# Editing a minibinder against a Bacillus Group-specific protein

A tyrosine in a loop of the Group-specific protein from Bacillus marks the site addressed here, alongside other aromatic residues and a polar stretch of strand. The binder is a helical miniprotein of 85 residues. None of these binders has been made or assayed, and all structures and binding effects are computed.

Target: MRIVLAKEKNLFEVNELIKKINLNVEEYNWVISDVTLTMLHDRKNQSHSEVMPNYTDFLFLKGEHFKKFLHDYSYSFIFAVLTALPRHVEHLNISSIPQIEENERYWNVNYTPVIPQAVFEIGFFDSTDVIFTGDQNILSEFRKKADFISFEEYLQTP

Starting binder: SEEDEELKEEIKYYMSMVRFQKDILEYSSYAKMNREILEELLEMFEEVLEEYKEIAEEFPSLEERIKELIEAAEELIEILKEKLK

The predicted pose of the binder on its target:
């Protein structure tokens, strides 16, 4: 299943998205890849920077650590792929790193999450659009909480 | 001065970067960060450390902030070096 939050008025602050869809980030472990982000607020330093360096092919975080990371900072992703994995997944095959930027396969209607045990993916595209791909039951619950459109409908919108 | 305010914002930027990287290195499972990325981070923060050590005396109003950044960067560099062993 693929659904989209498209053309939001503001940059997507990640914590606001999480609250909007009632996502409990601790229920999953996370792979974070293809990242370009802006730190909007550092709650410990009362500062912000426009763009953080992208030094990683991917980052793997346990859910409780991702929650703490999202609590300590306020972010907007320009590009990113967040892959939700079952909590028991602790080892990954890095030959298949999720990517949204410059990846033609991502825009195929038949695209599925690249990591074999992924429950779903969240793709952040160009600071404005958020694409969810994965488990129909979980994504259907998210769809009840916000004004998602289908991925097919999104592709027809310029 | 405008130069002092510009440097103050740069110090805040690097402090946030140092804290961000320390949190990532503390929380991430390291089978997923490759050696080349760790080496690039180390090189970057060693350059930041050297730059700010050189200019600390030129900006007396920012000396305390520069000292805090130097100390934080030294801690991060130590963590990175341990990861690269």
């Amino acid at each position: 299943m693929r659904i989209v939050l498209a053309k939001e008025k503001n940059l997507f602050e990640v914590n606001e998205l999480i609250k909007k869809i009632n996502l409990n980030v601790e229920e999953y472990n996370w792979v974070i890849s293809d990242v370009t982000l802006t730190m909007l607020h550092d709650r410990k330093n009362q500062s912000h920077s426009e763009v953080m360096p992208n030094y990683t092919d991917f980052l793997f975080l346990k859910g409780e650590h991702f929650k703490k990371f999202l609590h300590d900072y306020s972010y907007s992703f320009i590009f990113a792929v967040l892959t939700a994995l079952p909590r028991h997944v602790e080892h990954l095959n890095i030959s298949s790193i999720p990517q949204i930027e410059e990846n033609e396969r991502y825009w195929n209607v038949n695209y599925t999450p690249v990591i074999p045990q992924a429950v779903f993916e969240i793709g952040f595209f160009d600071s404005t659009d958020v694409i969810f791909t994965g488990d129909q039951n979980i994504l259907s619950e998210f769809r009840k909480k916000a004004d998602f459109i289908s991925f097919e409908e999104y592709l027809q919108t310029p | 001065s405008e130069e002092d305010e510009e440097l103050k914002e740069e110090i805040k930027y690097y402090m946030s970067m140092v804290r961000f990287q320390k949190d990532i290195l503390e929380y991430s499972s390291y089978a997923k960060m490759n050696r080349e990325i760790l080496e690039e981070l180390l090189e970057m923060f060693e350059e930041v450390l050297e730059e700010y050590k050189e200019i600390a005396e030129e900006f007396p109003s920012l000396e305390e902030r520069i000292k805090e950044l130097i100390e934080a960067a030294e801690e991060l560099i130590e963590i990175l070096k341990e990861k690269l062993k």

The binder's first helix lies along the site, with its Phe20 against target Phe69 and Tyr75. A loop follows, and the second helix rests on that tyrosine, target Tyr55. Every edit is made in the binder, and each mutant is compared with the baseline, the best design so far.

Mutant 1. With p.Tyr13Gln, p.Asp23Ile and p.Ile37Leu, predicted binding is reduced. In the baseline, Tyr13 rests on target Ser49, Asp23 hydrogen-bonds to target Tyr73, and Ile37 touches target Tyr55. Isoleucine cannot make that hydrogen bond, but the mutant has no reliable pose and no single edit can be blamed.

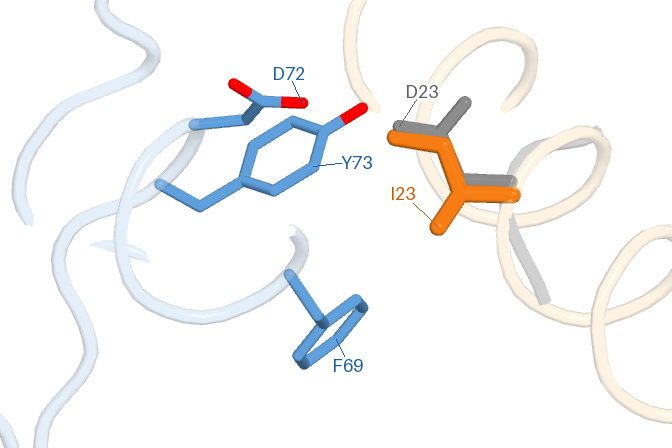
The p.Asp23Ile edit overlaid on the baseline pose near target Phe69, Asp72 and Tyr73, with the old side chain gray, the new one orange and target residues blue. Dashes in these pictures mark polar contacts in a single prediction; the description keeps to bonds found in a majority of the models.

Mutant 2. The set p.Asp23Val, p.Asn34His and p.Ile37Val is predicted to be deleterious. The model cannot place this binder with confidence. Valine removes a like charge near target Asp72, but also the bond to target Tyr73, while the loop loses the asparagine that bonded to target Asp57. Any relief from repulsion is apparently insufficient.

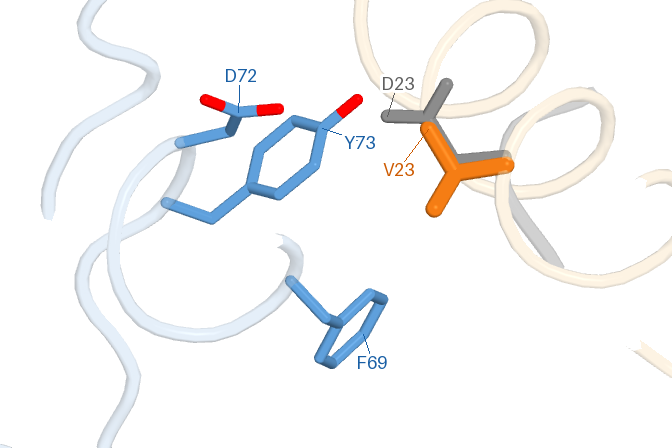
The p.Asp23Val edit overlaid on the baseline pose near target Phe69, Asp72 and Tyr73.

Mutant 3. The edit p.Met33Phe is predicted to be neutral and is not kept. The loop methionine has no consistent partner, whereas phenylalanine reaches target Thr56. Meanwhile binder Asp23 stops packing against target Tyr73, so gain and loss may cancel.

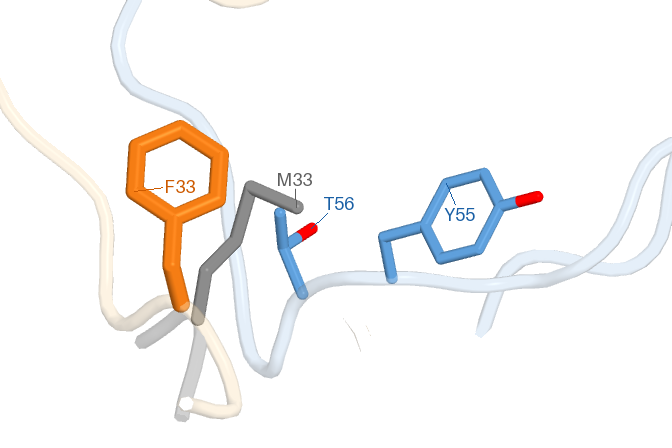
The p.Met33Phe edit beside target Tyr55 and Thr56, with the old binder laid onto the new pose.

Mutant 4. Combining p.Arg19Pro and p.Phe20Met gives a poorer predicted binder. Both original residues make backbone hydrogen bonds to target Tyr73, and Phe20 fills a hydrophobic patch including target Met52, Phe69 and Tyr75. No dependable pose remains. Proline probably distorts the helix, and methionine lacks a ring to set against these aromatics.

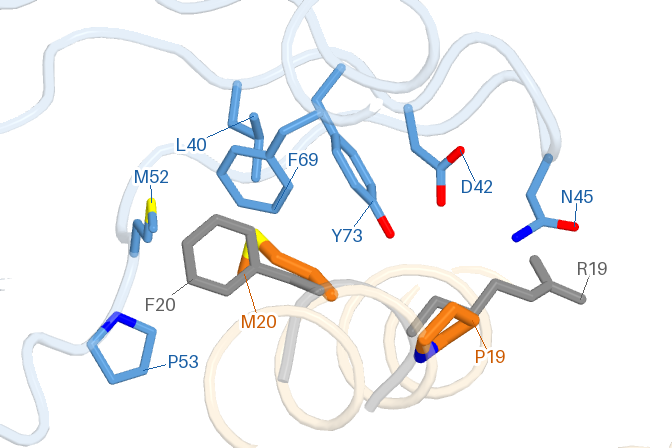
The p.Arg19Pro and p.Phe20Met edits near target Asp42, Met52, Phe69 and Tyr73.

Mutant 5. After p.Met17Tyr and p.Lys32Thr, predicted binding is essentially unchanged, and the baseline stays. Position 17 trades target Met52 for Pro53, while threonine leans on target Phe58 as lysine did. Binder Ser28 gains a hydrogen bond to the backbone of target Phe60, with no evident net benefit.

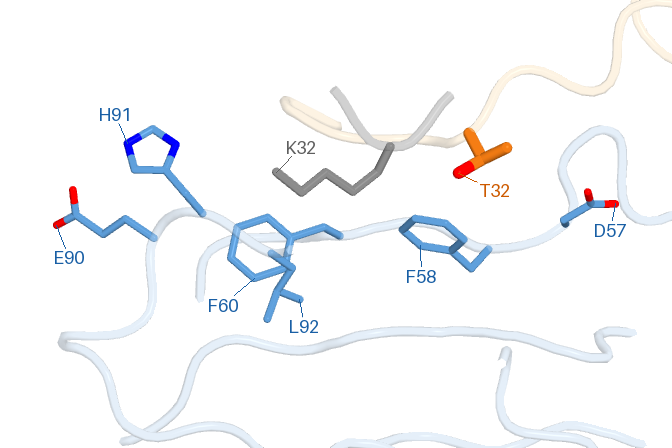
The p.Lys32Thr edit near target Phe58, Phe60 and Leu92.

Mutant 6. The pair p.Asp23Gly and p.Glu40Asn is disfavored by the calculation. No trustworthy pose emerges. Since Glu40 has no lasting target contact, suspicion falls on the glycine, which gives up the side-chain bond to target Tyr73 and tends to loosen helices.

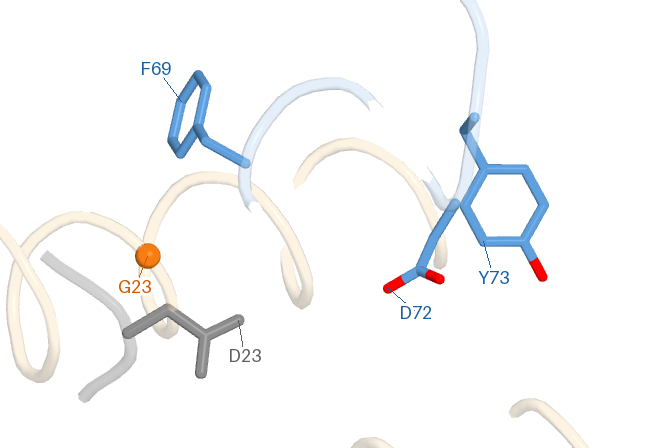
The p.Asp23Gly edit near target Phe69, Asp72 and Tyr73.

Mutant 7. The edit p.Phe20Trp is predicted to stabilize the complex and enters the baseline. Tryptophan keeps target Phe69 and Tyr75 and exchanges Leu37, Met39 and Met52 for Leu40 and Tyr73. It also adds a hydrogen bond to target Tyr75. A broader ring with a polar NH seems well matched to a patch lined with tyrosines.

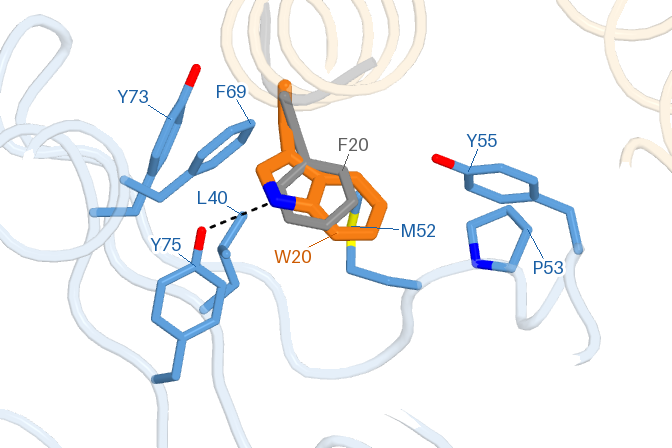
The p.Phe20Trp edit among target Leu40, Phe69, Tyr73 and Tyr75.

Mutant 8. Together, p.Trp20Glu, p.Ile24Glu and p.Ile37Lys are predicted to be strongly deleterious. Trp20 sits in the aromatic patch, Ile24 against target Tyr55, Leu59 and Phe69, and Ile37 against target Asn54 and Tyr55. All become charged, and the pose is no longer credible, probably because burying charges on a largely nonpolar surface costs them their water.

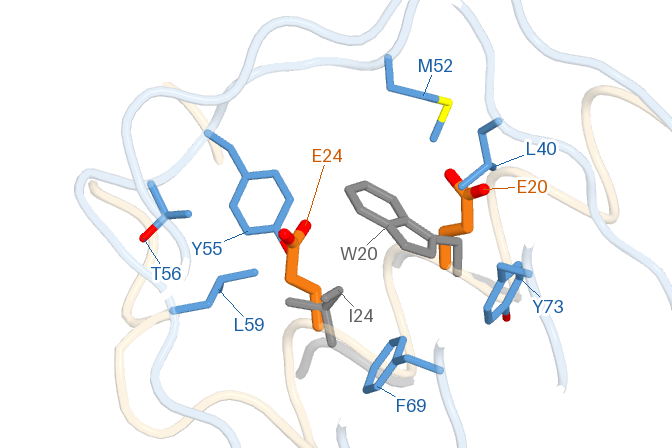
The p.Trp20Glu and p.Ile24Glu edits overlaid on the baseline pose near target Leu40, Leu59 and Phe69.

Mutant 9. With p.Ser16Thr and p.Gln21His, predicted binding is improved, and both edits are carried forward. Threonine keeps serine's hydrogen bond to target Asp42 but loses those to Asn45 and Ser47. Glutamine only packed against target Tyr55, whereas histidine also hydrogen-bonds to it and reaches Pro53. That makes histidine the likelier contributor, although the edits are not tested separately.

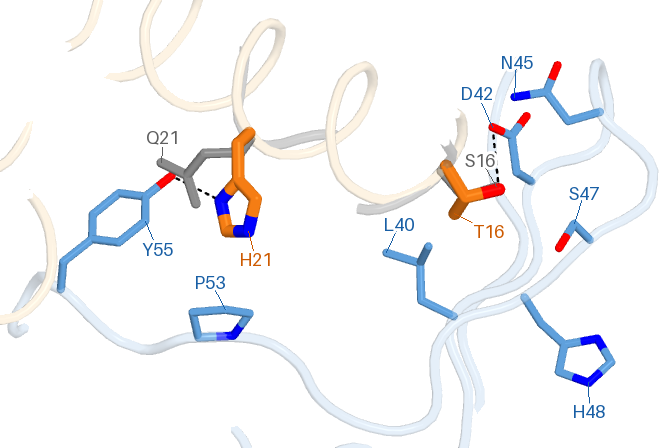
The p.Ser16Thr and p.Gln21His edits near target Asp42, Ser47, Pro53 and Tyr55.

Mutant 10. The edit p.Tyr27Val is predicted to destabilize the complex. Tyrosine spans His65, Lys68 and Phe69 on a target helix, but valine falls short of Lys68. Binder Asp23 also loses its salt bridge to that lysine. A long, flat side chain appears to cover this helix better than a short, branched one.

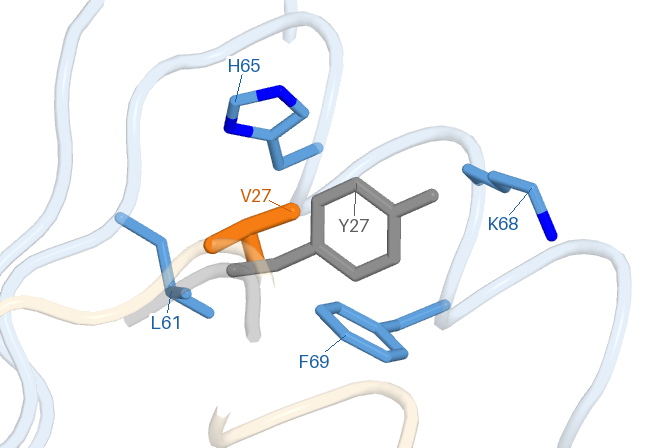
The p.Tyr27Val edit beside target His65, Lys68 and Phe69.

Mutant 11. Introducing p.Ile24Phe yields a poorer predicted binder. Isoleucine fits among target Tyr55, Leu59 and Phe69, while phenylalanine retains only Leu59. Binder Trp20 stops packing on target Tyr75, and the Asp23 salt bridge goes too. The rigid ring probably shifts the helix, suggesting that shape matters here as well as hydrophobicity.

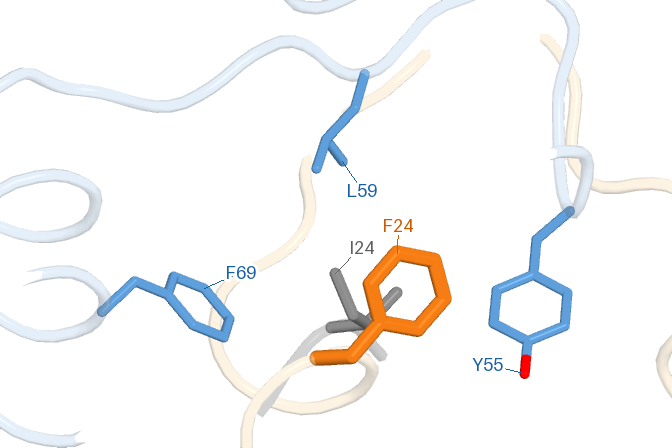
The p.Ile24Phe edit among target Tyr55, Leu59 and Phe69.

Mutant 12. The combination p.Met17Glu, p.Lys32Tyr and p.Ile37Pro is predicted to be strongly beneficial and becomes the baseline. Met17 has no stable partner by now, whereas glutamate hydrogen-bonds to target Ser49. Lys32 only grazes the target, but tyrosine lies against its Phe58 and bonds to the backbone of its Leu92. Proline keeps target Tyr55, adds Asn54, and sits early in the second helix, where its ring is usually easier to accommodate. This mutant alone cannot apportion the gain.

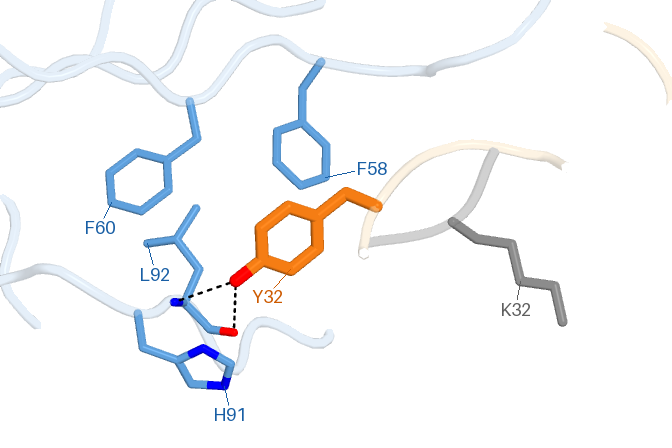
The p.Lys32Tyr edit near target Phe58, His91 and Leu92.

Mutant 13. With p.Thr16Ser, p.Trp20Phe and p.Tyr32Asn, predicted binding is sharply reduced. Serine still bonds to target Asp42 but loses threonine's packing. Phenylalanine gives up the bonds that tryptophan now makes to the backbone of target Glu50 and Val51, and asparagine abandons target Phe58 and Leu92. Smaller side chains seem to loosen the interface along its length.

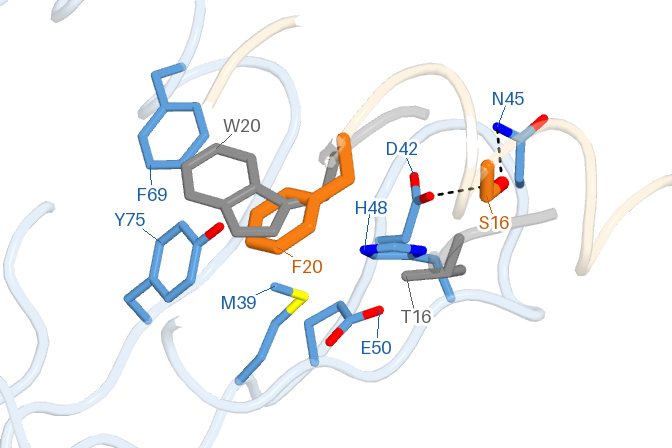
The p.Trp20Phe and p.Thr16Ser edits near target Asp42, His48, Glu50 and Phe69.

Mutant 14. The calculation disfavors p.Trp20Phe, p.Tyr32Asn and p.Asn34Lys together. Phenylalanine stays in the aromatic patch without tryptophan's bonds to target Glu50 and Val51, and Asn32 only skims the surface. Lys34 preserves asparagine's backbone bond to target Tyr55 and adds a salt bridge to target Asp57. That bridge, or the retained Thr16, may explain why the loss is milder than in mutant 13.

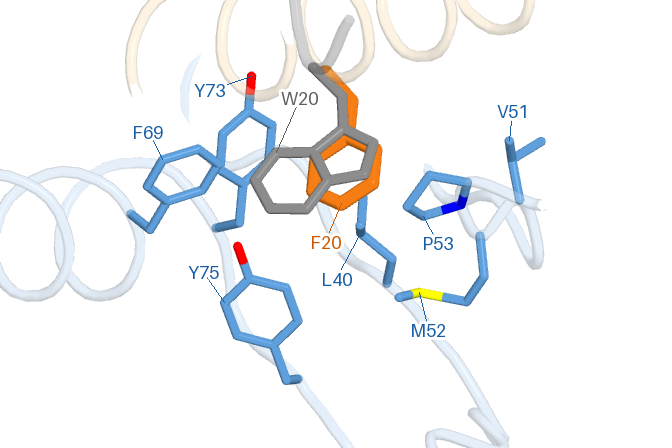
The p.Trp20Phe edit among target Leu40, Val51, Phe69 and Tyr75.

Mutant 15. On its own, p.Glu17Tyr makes a much poorer predicted binder. The hydrogen bond to target Ser49 disappears, and tyrosine hardly reaches that residue. Binder Arg19 also stops packing on target Asp72 and Tyr73. Tyrosine brought no net gain in mutant 5 either, where it replaced methionine alongside another edit, so glutamate probably supplies something both lack.

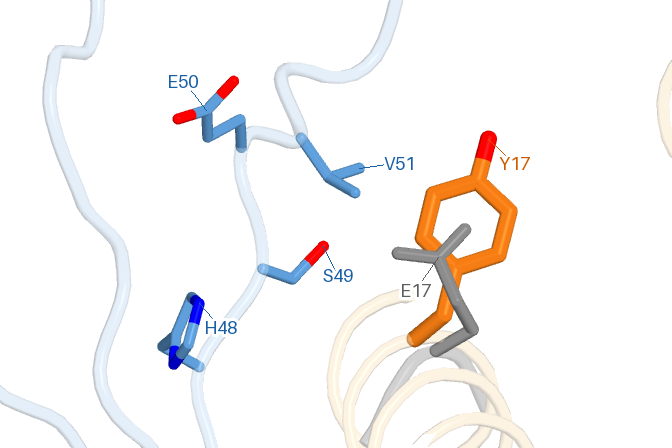
The p.Glu17Tyr edit beside target His48, Ser49 and Glu50.

Mutant 16. The edits p.Asp23Gly, p.Ile24Lys and p.Tyr27Pro are predicted to destabilize the complex severely. They remove the salt bridge to target Lys68, put a charge where isoleucine met target Leu59, and take the ring off target His65. Glycine and proline may also disrupt the helix, and the model finds no convincing pose.

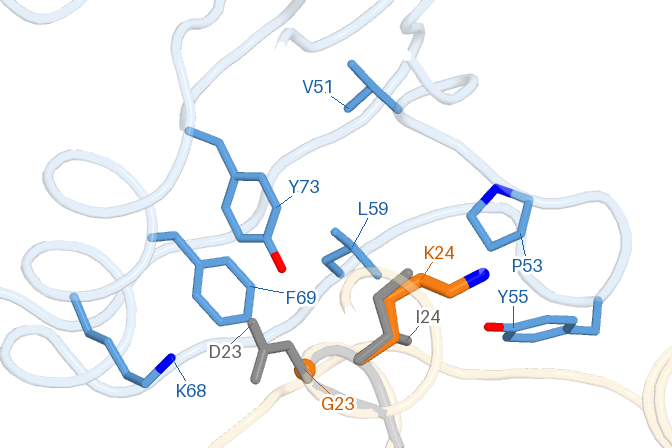
The p.Ile24Lys and p.Asp23Gly edits overlaid on the baseline pose near target Leu59, Lys68 and Tyr73.

The best design is mutant 12, which carries p.Ser16Thr, p.Met17Glu, p.Phe20Trp, p.Gln21His, p.Lys32Tyr and p.Ile37Pro. It is a far better predicted binder than the start, and its interface is modelled with confidence.

Final binder: SEEDEELKEEIKYYMTEVRWHKDILEYSSYAYMNREPLEELLEMFEEVLEEYKEIAEEFPSLEERIKELIEAAEELIEILKEKLK

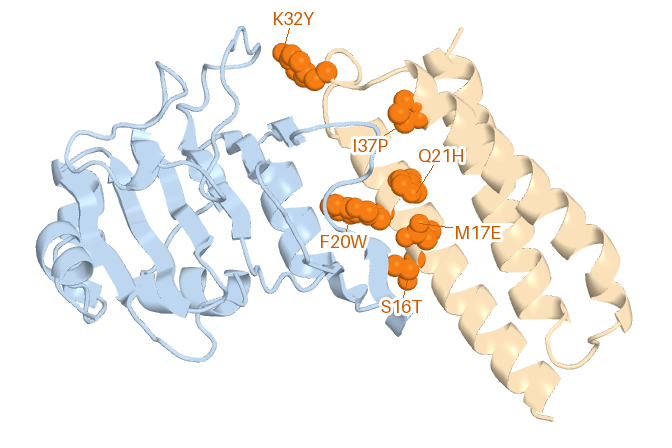
The final complex, with the target pale blue, the binder pale orange and side chains that differ from the start as orange spheres.

For this target, the predictions favor an interface centered on the binder's first helix. Single edits give the clearest guidance: tryptophan at 20 for the patch around target Phe69, Tyr73 and Tyr75, isoleucine rather than phenylalanine at 24 beside target Leu59, tyrosine at 27 across the target helix, and glutamate at 17 to bond with target Ser49.

Support for the rest comes from combined edits. The calculations favor Thr16 at target Asp42, His21 and Pro37 around target Tyr55, and Tyr32 reaching target Phe58 and Leu92. Binder Asp23 seems worth keeping for its bonds to target Lys68 and Tyr73, despite the like charge nearby. The predictions argue against charges at 20 and 24, smaller side chains in place of the aromatics at 20, 27 and 32, and glycine or proline within the first helix.